# Shaping a nanobody against a cytochrome c domain

The target is a cytochrome c domain-containing protein from Myxococcota: MPRFPLILLFSFFLGFGGCREKPWPEGPPQSQDEQLAESVWVSRCAECHGRTGRGDGPGAAALKQKPPDFSDPEWQRIEDDDAELEAVILLGGPPLGYSPEMPANPDLAKTPAVGPLLVKKIRSLERK

The starting binder is a nanobody (VHH): QVQLQESGGGLVQPGGSLRLSCAASGRLSSIYSMSWFRQAPGKEREFVATAGRNGDRKFYADSVQGRFTVSRDNAKNTVYLQMNSLKPEDTAVYYCAIVERTRSGTFDLYWGQGTQVTVSS

Here is the predicted structure of the unmutated complex.
């Protein structure tokens, strides 16, 4: 199978110097990529991770290994490599040395901005 | 260009042992993880074992836990799978997979061509 290197995409956040809504994920999605990331989070990720990332989604009880609690500041501190988290999302758990129950999302290679946005979502779930 | 070469497959009797090797070569920045998968005829490819970036994370499929041991030699960019107490249901093509962390910080996955393991009396 051919390899697909990840293409770096940048979100363009040029404001015109006025009041603006909080950027996603604190505020509502504003771009097509953010809308897609939100949709992927709700429809795929939250099933196991929970909508607030506490590892308490409806499908979590069926897993042999509990999903991580993204709200835990210690988890966030230990798992501090955003590119690794993006790779786990795209390639699944096993190639990165994580649980086999974390599935791959290879379709996201076609929308390369979504992986980094999902990582940003994960980071936003840390409790204060 | 990354090349993966598996070796060590073959025909073995039930209860026997084999050691698989997979050496990675070519234009590599950093090998992040090295894993083994297998595919039996008519079945989907399934996870067997993985060794994480520093050898500090190892996972095994339930079906091989206690019988198989994964290890890696980072100086040689080589992963090994020691397979003991082999059973006929271990018969499959075994694939090496590696994850490279590129110089740009992205992760790429590469697969080998596979090596056949046949466990039969």
């Amino acid at each position: 199978m051919p390899r697909f290197p990840l293409i770096l995409l940048f979100s363009f956040f040029l404001g015109f110097g006025g009041c603006r809504e909080k950027p996603w994920p604190e505020g509502p999605p504003q771009s097509q990529d953010e809308q897609l990331a939100e949709s992927v989070w709700v429809s795929r990720c939250a099933e196991c991770h929970g909508r607030t990332g506490r590892g308490d989604g409806p499908g979590a009880a069926a897993l042999k290994q509990k999903p991580p609690d993204f709200s835990d500041p210690e988890w966030q501190r230990i798992e501090d490599d955003d590119a690794e988290l993006e790779a786990v999302i795209l390639l699944g758990g096993p190639p990165l040395g994580y649980s086999p129950e974390m599935p791959a999302n290879p379709d996201l290679a076609k929308t390369p901005a979504v992986g980094p946005l999902l990582v940003k979502k994960i980071r936003s779930l840390e409790r204060k | 260009q990354v090349q993966l070469q598996e070796s060590g497959g073959g025909l073995v009797q039930p209860g026997g042992s084999l050691r698989l090797s997979c050496a990675a070569s070519g234009r590599l920045s950093s090998i992040y993880s090295m894993s083994w998968f297998r595919q039996a005829p008519g079945k989907e490819r399934e996870f067997v074992a993985t060794a994480g970036r520093n050898g500090d994370r190892k996972f095994y499929a339930d079906s091989v836990q206690g019988r198989f041991t994964v290890s890696r030699d980072n100086a040689k960019n080589t992963v090994y799978l020691q397979m003991n107490s082999l059973k006929p249901e271990d018969t499959a093509v075994y694939y090496c997979a590696i994850v490279e962390r590129t110089r740009s910080g992205t992760f790429d996955l590469y697969w080998g061509q596979g090596t056949q393991v046949t466990v039969s009396s």

The site on the target is mostly helical and has two characters. Glu79, Asp81, Glu84 and Glu86 make it acidic, while Ile78, Ala83, Ala87, Leu90, Leu91, Pro94, Pro95 and Leu96 provide nonpolar surface, followed by a loop carrying Gly97 and Tyr98. Residues are numbered sequentially along each chain, with no antibody scheme.

All structures and binding effects here are computed, and only experiments could confirm them. Each round mutates the baseline, meaning the best design so far.

## Round 1: S33F, T106I and L109V

What happens if we enlarge a CDR1 residue with S33F and add T106I and L109V in CDR3? The variant scores far below the baseline. Originally, binder Ser33 hydrogen-bonds to the backbone of target Pro95 and lies against Leu96, binder Leu109 meets target Leu91, and Thr106 has no lasting partner.

The model cannot place the variant reliably, so there are no new contacts to read. A phenyl ring may be too large for the serine's space, but the mutations cannot be judged separately.

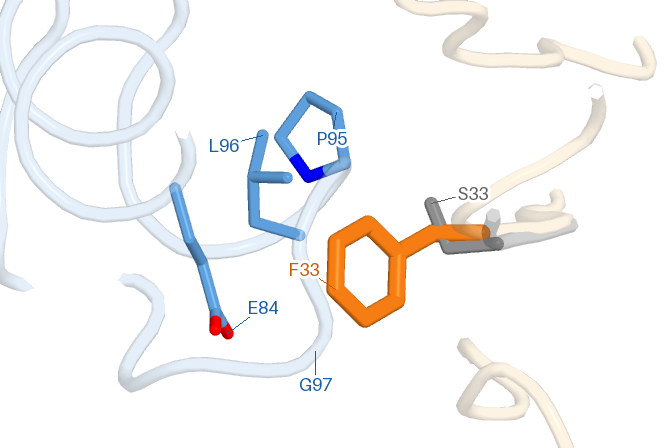
S33F, with the variant laid onto the earlier pose, shows the old side chain in gray, the new in orange, and target Glu84, Pro95, Leu96 and Gly97 in blue. Only one of the repeated predictions is pictured each time, with dashes for its possible hydrogen bonds; the text counts only contacts that most of the models share.

## Round 2: F59N and L109D

How do the polar replacements F59N and L109D fare? Together they are expected to hurt. In the baseline, binder Phe59 rests on target Gly97 and binder Leu109 on target Leu91, whereas the variant has no dependable docking position. Putting a carboxylate against a leucine, on an already acidic site, is a plausible cost. We keep the starting design.

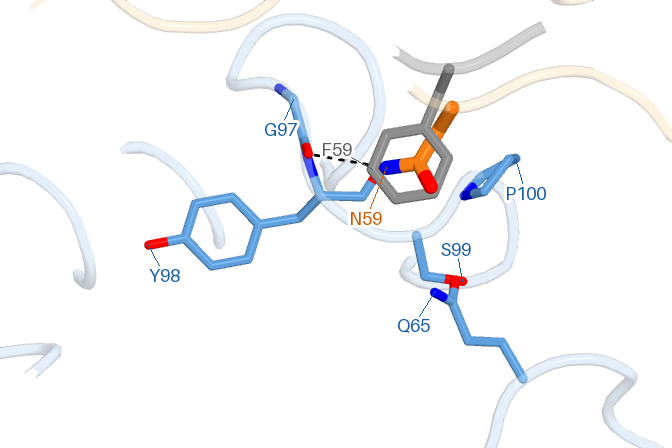
F59N is shown with target Gly97, Tyr98, Ser99 and Pro100.

## Round 3: Y32L, S33A and N54S

What about Y32L and S33A in CDR1, with N54S in CDR2? This design is more likely to bind, by the model, and becomes the baseline. Binder Tyr32 hydrogen-bonds to target Glu84 and touches Leu96; its replacement, Leu32, sits against target Ala83 instead. Binder Ala33 gives up the serine's bond to target Pro95 but stays on Leu96. Position 54 has no steady partner either way.

Elsewhere, binder Phe37, Phe47 and Thr50 gain contact with target Pro94, Gly97 and Leu96, respectively. Smaller CDR1 side chains may let this face settle closer, though no single mutation can take the credit.

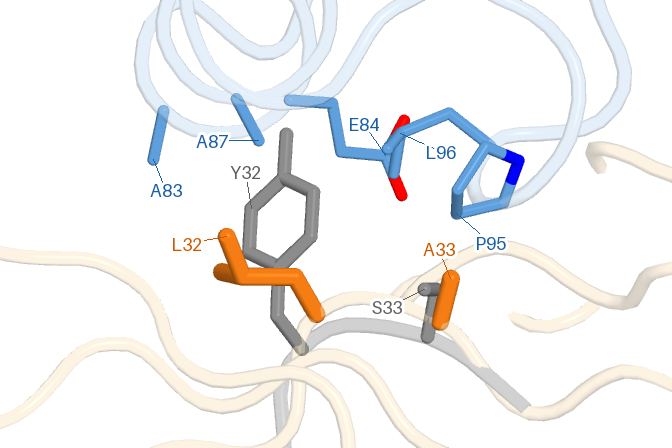
Y32L and S33A appear near target Ala83, Glu84, Pro95 and Leu96, with the old binder laid onto the new pose.

## Round 4: R101K and F107L

What follows from R101K and F107L, which conserve charge and nonpolar character in CDR3? The pair is predicted to be harmful and is dropped. Binder Lys101 keeps the arginine's salt bridge to target Glu86. Leu107, like the phenylalanine, lies on target Glu86 and Ala87, but it trades Leu91 for Leu90. That trade might matter, although such similar contacts explain little.

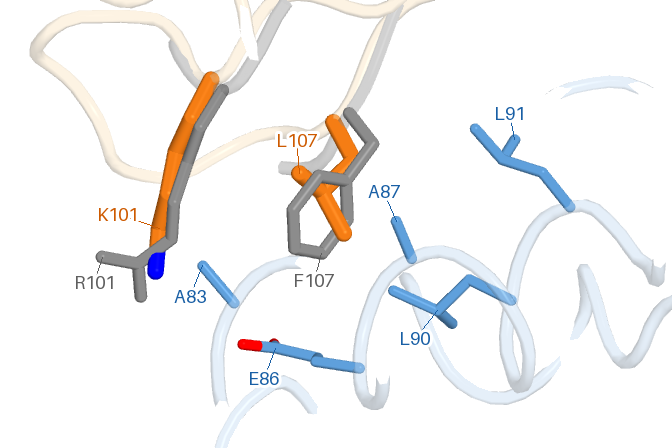
F107L and R101K are drawn with target Glu86, Ala87, Leu90 and Leu91.

## Round 5: L32F and F107V

Suppose L32F adds a ring while F107V removes one: where does that leave us? Far below the baseline in the prediction, so neither mutation stays. Binder Phe32 extends beyond target Ala83 to Asp81, Glu84 and Leu96. Val107 holds only target Ala87, losing Glu86 and Leu91.

The packing that binder Phe37, Phe47 and Thr50 gained in round 3 disappears, although other contacts form, including a salt bridge from binder Arg53 to target Glu84. Valine may be too short, or the new ring may disturb the fit. A residue touching more of the target is no guarantee of a better design.

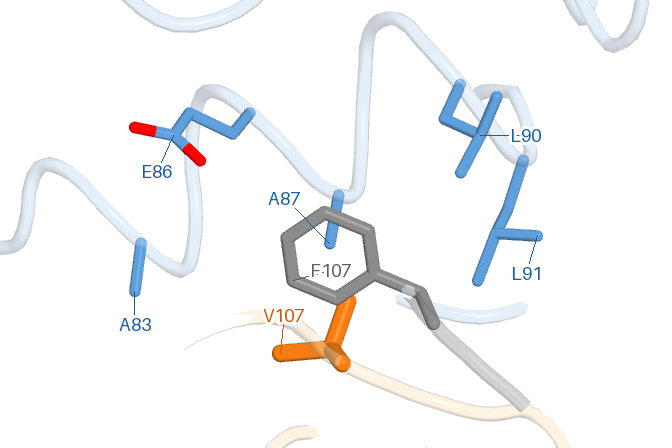
F107V is shown beside target Glu86, Ala87, Leu90 and Leu91.

## Round 6: S35F and L109Y

How does the interface respond to the aromatic mutations S35F and L109Y? They are expected to hurt badly, and the baseline stands. Beforehand, binder Ser35 hydrogen-bonds to the backbone of target Pro95, and binder Leu109 leans on the same proline. Afterward, the model finds no trustworthy arrangement. Crowding around Pro95 is a reasonable guess.

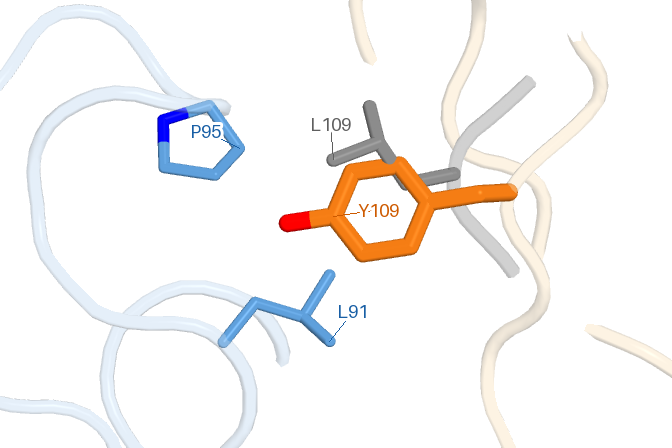
L109Y is shown with target Leu91 and Pro95.

## Round 7: F59R, V99H and L109P

What is the net effect of F59R, V99H and L109P? The design scores about level with the baseline and is not adopted. Where binder Phe59 touches target Gly97, Arg59 forms a salt bridge with Glu79 and both bonds to and lies against Tyr98. Binder His99 keeps the valine's contact with target Leu91 and Pro95 but loses Leu96, and binder Pro109 lets go of Pro95.

The backbone of binder Ala33 gains a bond to target Glu84, while binder Ser35, Phe37 and Thr50 lose contacts along target Pro94 to Leu96. Polar gains may be offsetting those losses.

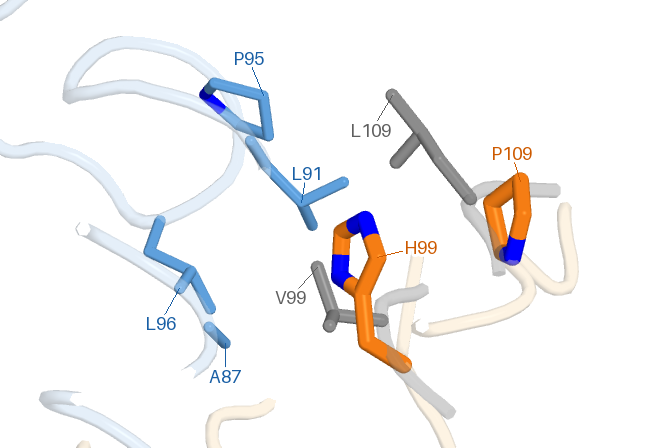
V99H and L109P appear with target Leu91, Pro95 and Leu96.

## Round 8: G52R

What does G52R, alone in CDR2, do? It scores far above the baseline and is carried forward. Binder Gly52 only grazes target Glu84. Arg52 forms salt bridges with target Glu79 and Glu84, lies along Glu84 and Leu96, and hydrogen-bonds to the Leu96 backbone. Arginine appears to suit both sides of this site, with a charged tip for the acids and a hydrocarbon stem for the leucine.

The neighbors adjust as well. Binder Thr50 bonds to the target's Pro95 backbone, binder Ser54 takes over from Arg53 in offering a backbone bond to target Glu84, and binder Arg57 stops resting on target Tyr98.

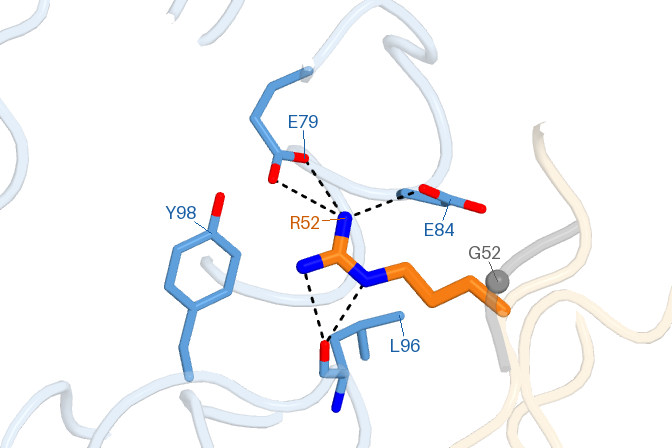
G52R is drawn among target Glu79, Glu84, Leu96 and Tyr98.

## Round 9: R52V and S54D

What if R52V removes that positive charge and S54D adds a negative one? The pair is predicted to be roughly harmless, and the baseline keeps Arg52. Binder Val52 loses the arginine's polar bonds but still covers target Glu84 and Leu96, while Asp54 loses the serine's hydrogen bonds to Glu84.

Meanwhile, binder Arg53 switches its salt bridging from target Asp81 to Asp80 and Glu84. This refines round 8: filling the space at position 52 may supply much of the benefit, at least when a neighbor can pair with the acids.

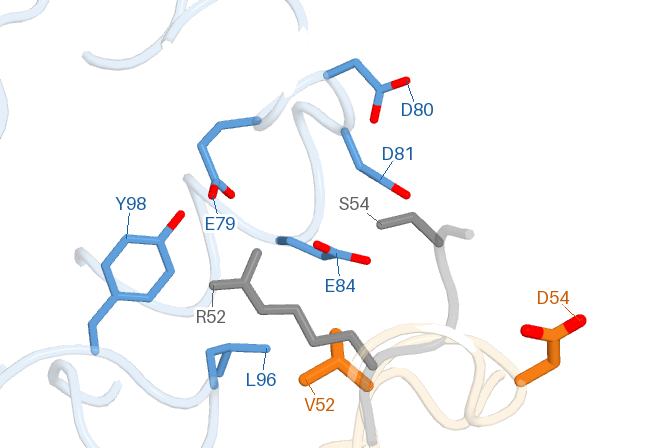
R52V and S54D are shown with target Glu79, Asp80, Asp81, Glu84 and Leu96.

## Round 10: S54K

And a positive charge at position 54, through S54K? Predicted binding is about unchanged, so serine stays. Binder Lys54 exchanges the serine's hydrogen bonds to target Glu84 for a salt bridge with Asp80 and contact with Asp81. Binder Arg53 loses its own bridge to Asp81, so the extra charge seems merely to redistribute the pairings.

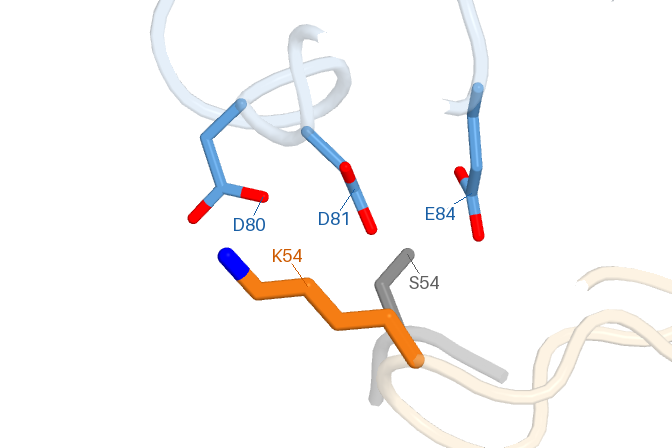
S54K appears beside target Asp80, Asp81 and Glu84.

## Round 11: V99A and D108V

What comes of V99A and D108V in CDR3? They are expected to help, and both join the baseline. Binder Val99 sits against target Leu91 and Leu96, which Ala99 only brushes. Position 108 hardly reaches target Leu91, whether as aspartate or valine.

These contacts do not explain the gain. Removing a negative charge from a binder facing an acidic site could contribute, but neither mutation is tested alone.

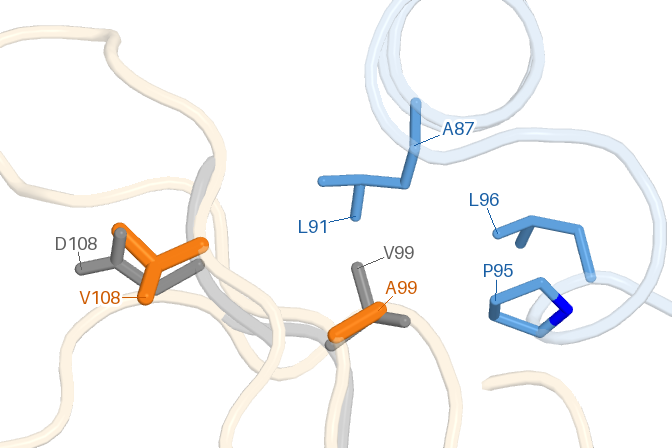
V99A and D108V are drawn with target Ala87, Leu91, Pro95 and Leu96.

## Round 12: L32N

How does L32N, a polar residue of similar size, compare? By the model, it makes binding less likely, and leucine is retained. Binder Asn32 leaves target Ala83 to hydrogen-bond with Glu84, and the nanobody shifts. Binder Ser35 moves its backbone partner from target Pro95 to Pro94, Thr50 loses its bond to Pro95, and Phe37 comes off Pro94. Some new packing appears, but nonpolar contact at Ala83 seems to support a better placement.

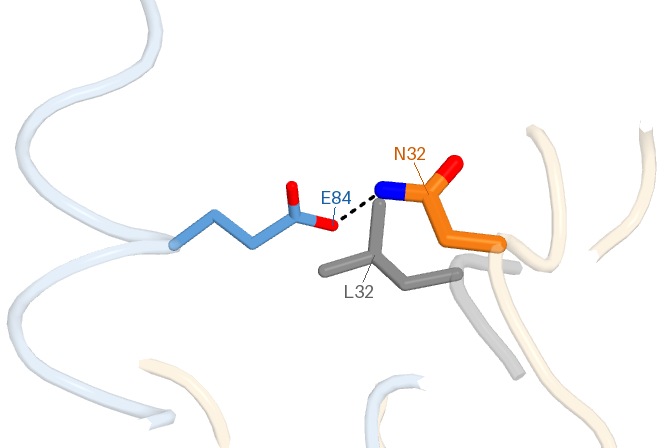
L32N is shown with target Glu84, the old binder laid onto the new pose.

## Round 13: F107E

What happens when F107E replaces a ring with an acid? It scores about the same as the baseline, which keeps phenylalanine. Binder Glu107 still lies against target Glu86, Ala87 and Leu91, though it loses Leu90 and brings its charge near that of Glu86. Binder Arg101 gains a salt bridge to Glu86, perhaps easing the repulsion.

A ring is therefore not required in the model. Reach may matter more, since phenylalanine and glutamate both touch target Leu91, which leucine and valine miss in their paired rounds.

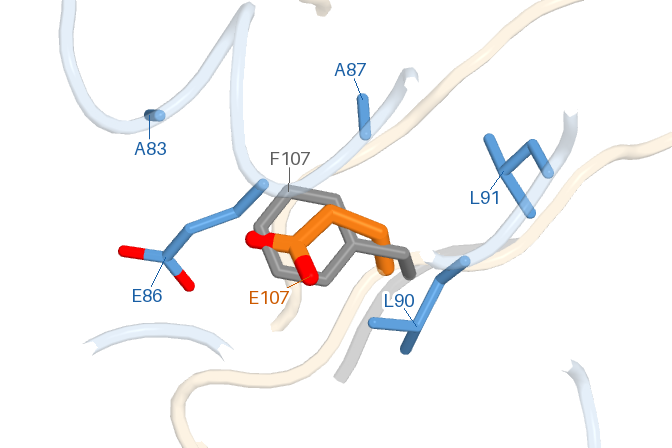
F107E appears with target Glu86, Ala87, Leu90 and Leu91.

## Round 14: T50L

What does T50L do beside the target's nonpolar patch? It is predicted to be harmful and is set aside. Binder Leu50 touches target Pro95 and Leu96, but lacks the hydroxyl with which threonine bonds to the Pro95 backbone. Binder Ser35 loses its bond there too, while binder Phe47 and Leu109 come away from target Pro94 and Leu91. Even a greasy patch has backbone carbonyls, and covering one without a partner is probably costly.

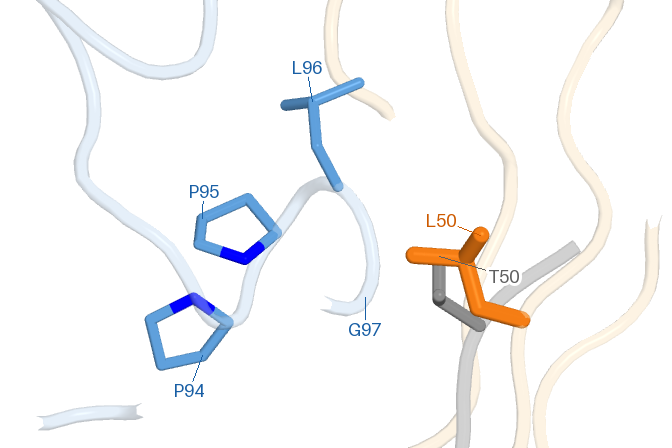
T50L is drawn beside target Pro94, Pro95, Leu96 and Gly97.

## Round 15: S35L

How does leucine fare in CDR1, as S35L? The variant scores below the baseline, so serine remains. Binder Leu35 replaces the hydrogen bond to target Pro95 with simple packing, and binder Thr50 loses contact with target Leu96. Along with round 6, this suggests that position 35 favors a small hydrogen-bond donor.

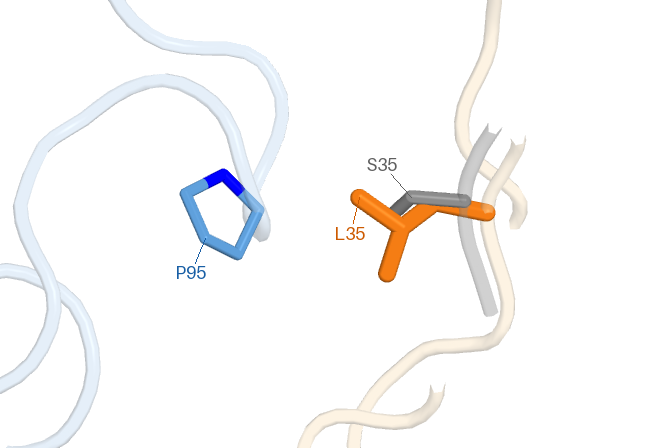
S35L is shown next to target Pro95.

## Round 16: T50R and R53H

What if T50R and R53H relocate an arginine within CDR2? The design is far less likely to bind, by the model, and is discarded. Binder Arg50 gives up the bond to target Pro95, forming a salt bridge with Glu84 and hydrogen bonds to Tyr98 and the Leu96 backbone. His53 loses the arginine's bridge to target Asp81.

The nanobody shifts, gaining salt bridges elsewhere, but binder Ser35 loses its bond to target Pro95, and binder Phe37 and Phe47 leave Pro94. New charge pairs apparently cannot make up for the hold on these prolines.

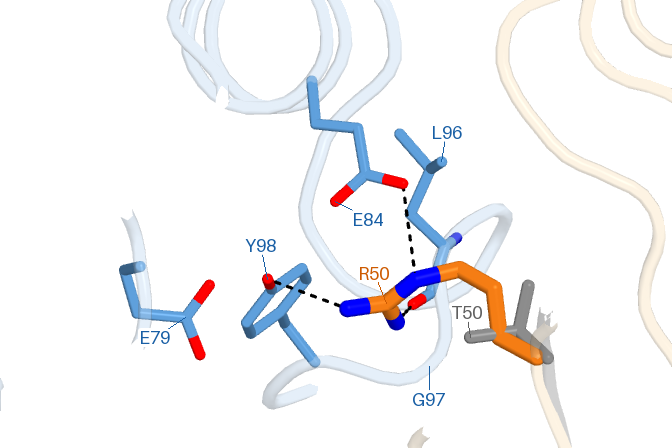
T50R appears with target Glu79, Glu84, Leu96 and Tyr98, the old binder laid onto the new pose.

## The resulting design: Y32L, S33A, G52R, N54S, V99A and D108V

The best design is the baseline from round 11, which scores far above the start and has a confidently predicted interface: QVQLQESGGGLVQPGGSLRLSCAASGRLSSILAMSWFRQAPGKEREFVATARRSGDRKFYADSVQGRFTVSRDNAKNTVYLQMNSLKPEDTAVYYCAIAERTRSGTFVLYWGQGTQVTVSS

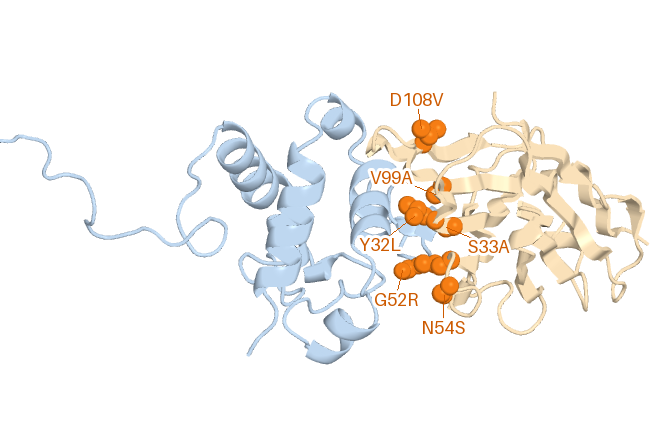
The whole final complex shows the target in pale blue and the binder in pale orange, with side chains that differ from the start as orange spheres.

So what does this target want from a binder? Around target Pro94 to Gly97, the predictions favor small hydroxyl residues at binder positions 35 and 50, bonded to the Pro95 backbone and flanked by binder Phe37, Phe47 and Phe59. Opposite target Glu79, Asp81 and Glu84, they favor a positive CDR2, here Arg52, Arg53 and Arg57. The clearest gain comes from giving position 52 a side chain that reaches target Glu84 and Leu96.

Along the helix, the predictions favor leucine at binder position 32 against target Ala83, and a residue at 107 that extends to target Leu91. Binder Leu109 adds nonpolar contact, although one combination does without it. Ala33, Ser54, Ala99 and Val108 are supported only as parts of groups.

The predictions argue against bulky residues at binder positions 35 and 50, possibly also at 33, and against asparagine at 32. They also give no reward for extra salt bridges or hydrogen bonds that come at the expense of the fit on target Pro94 and Pro95.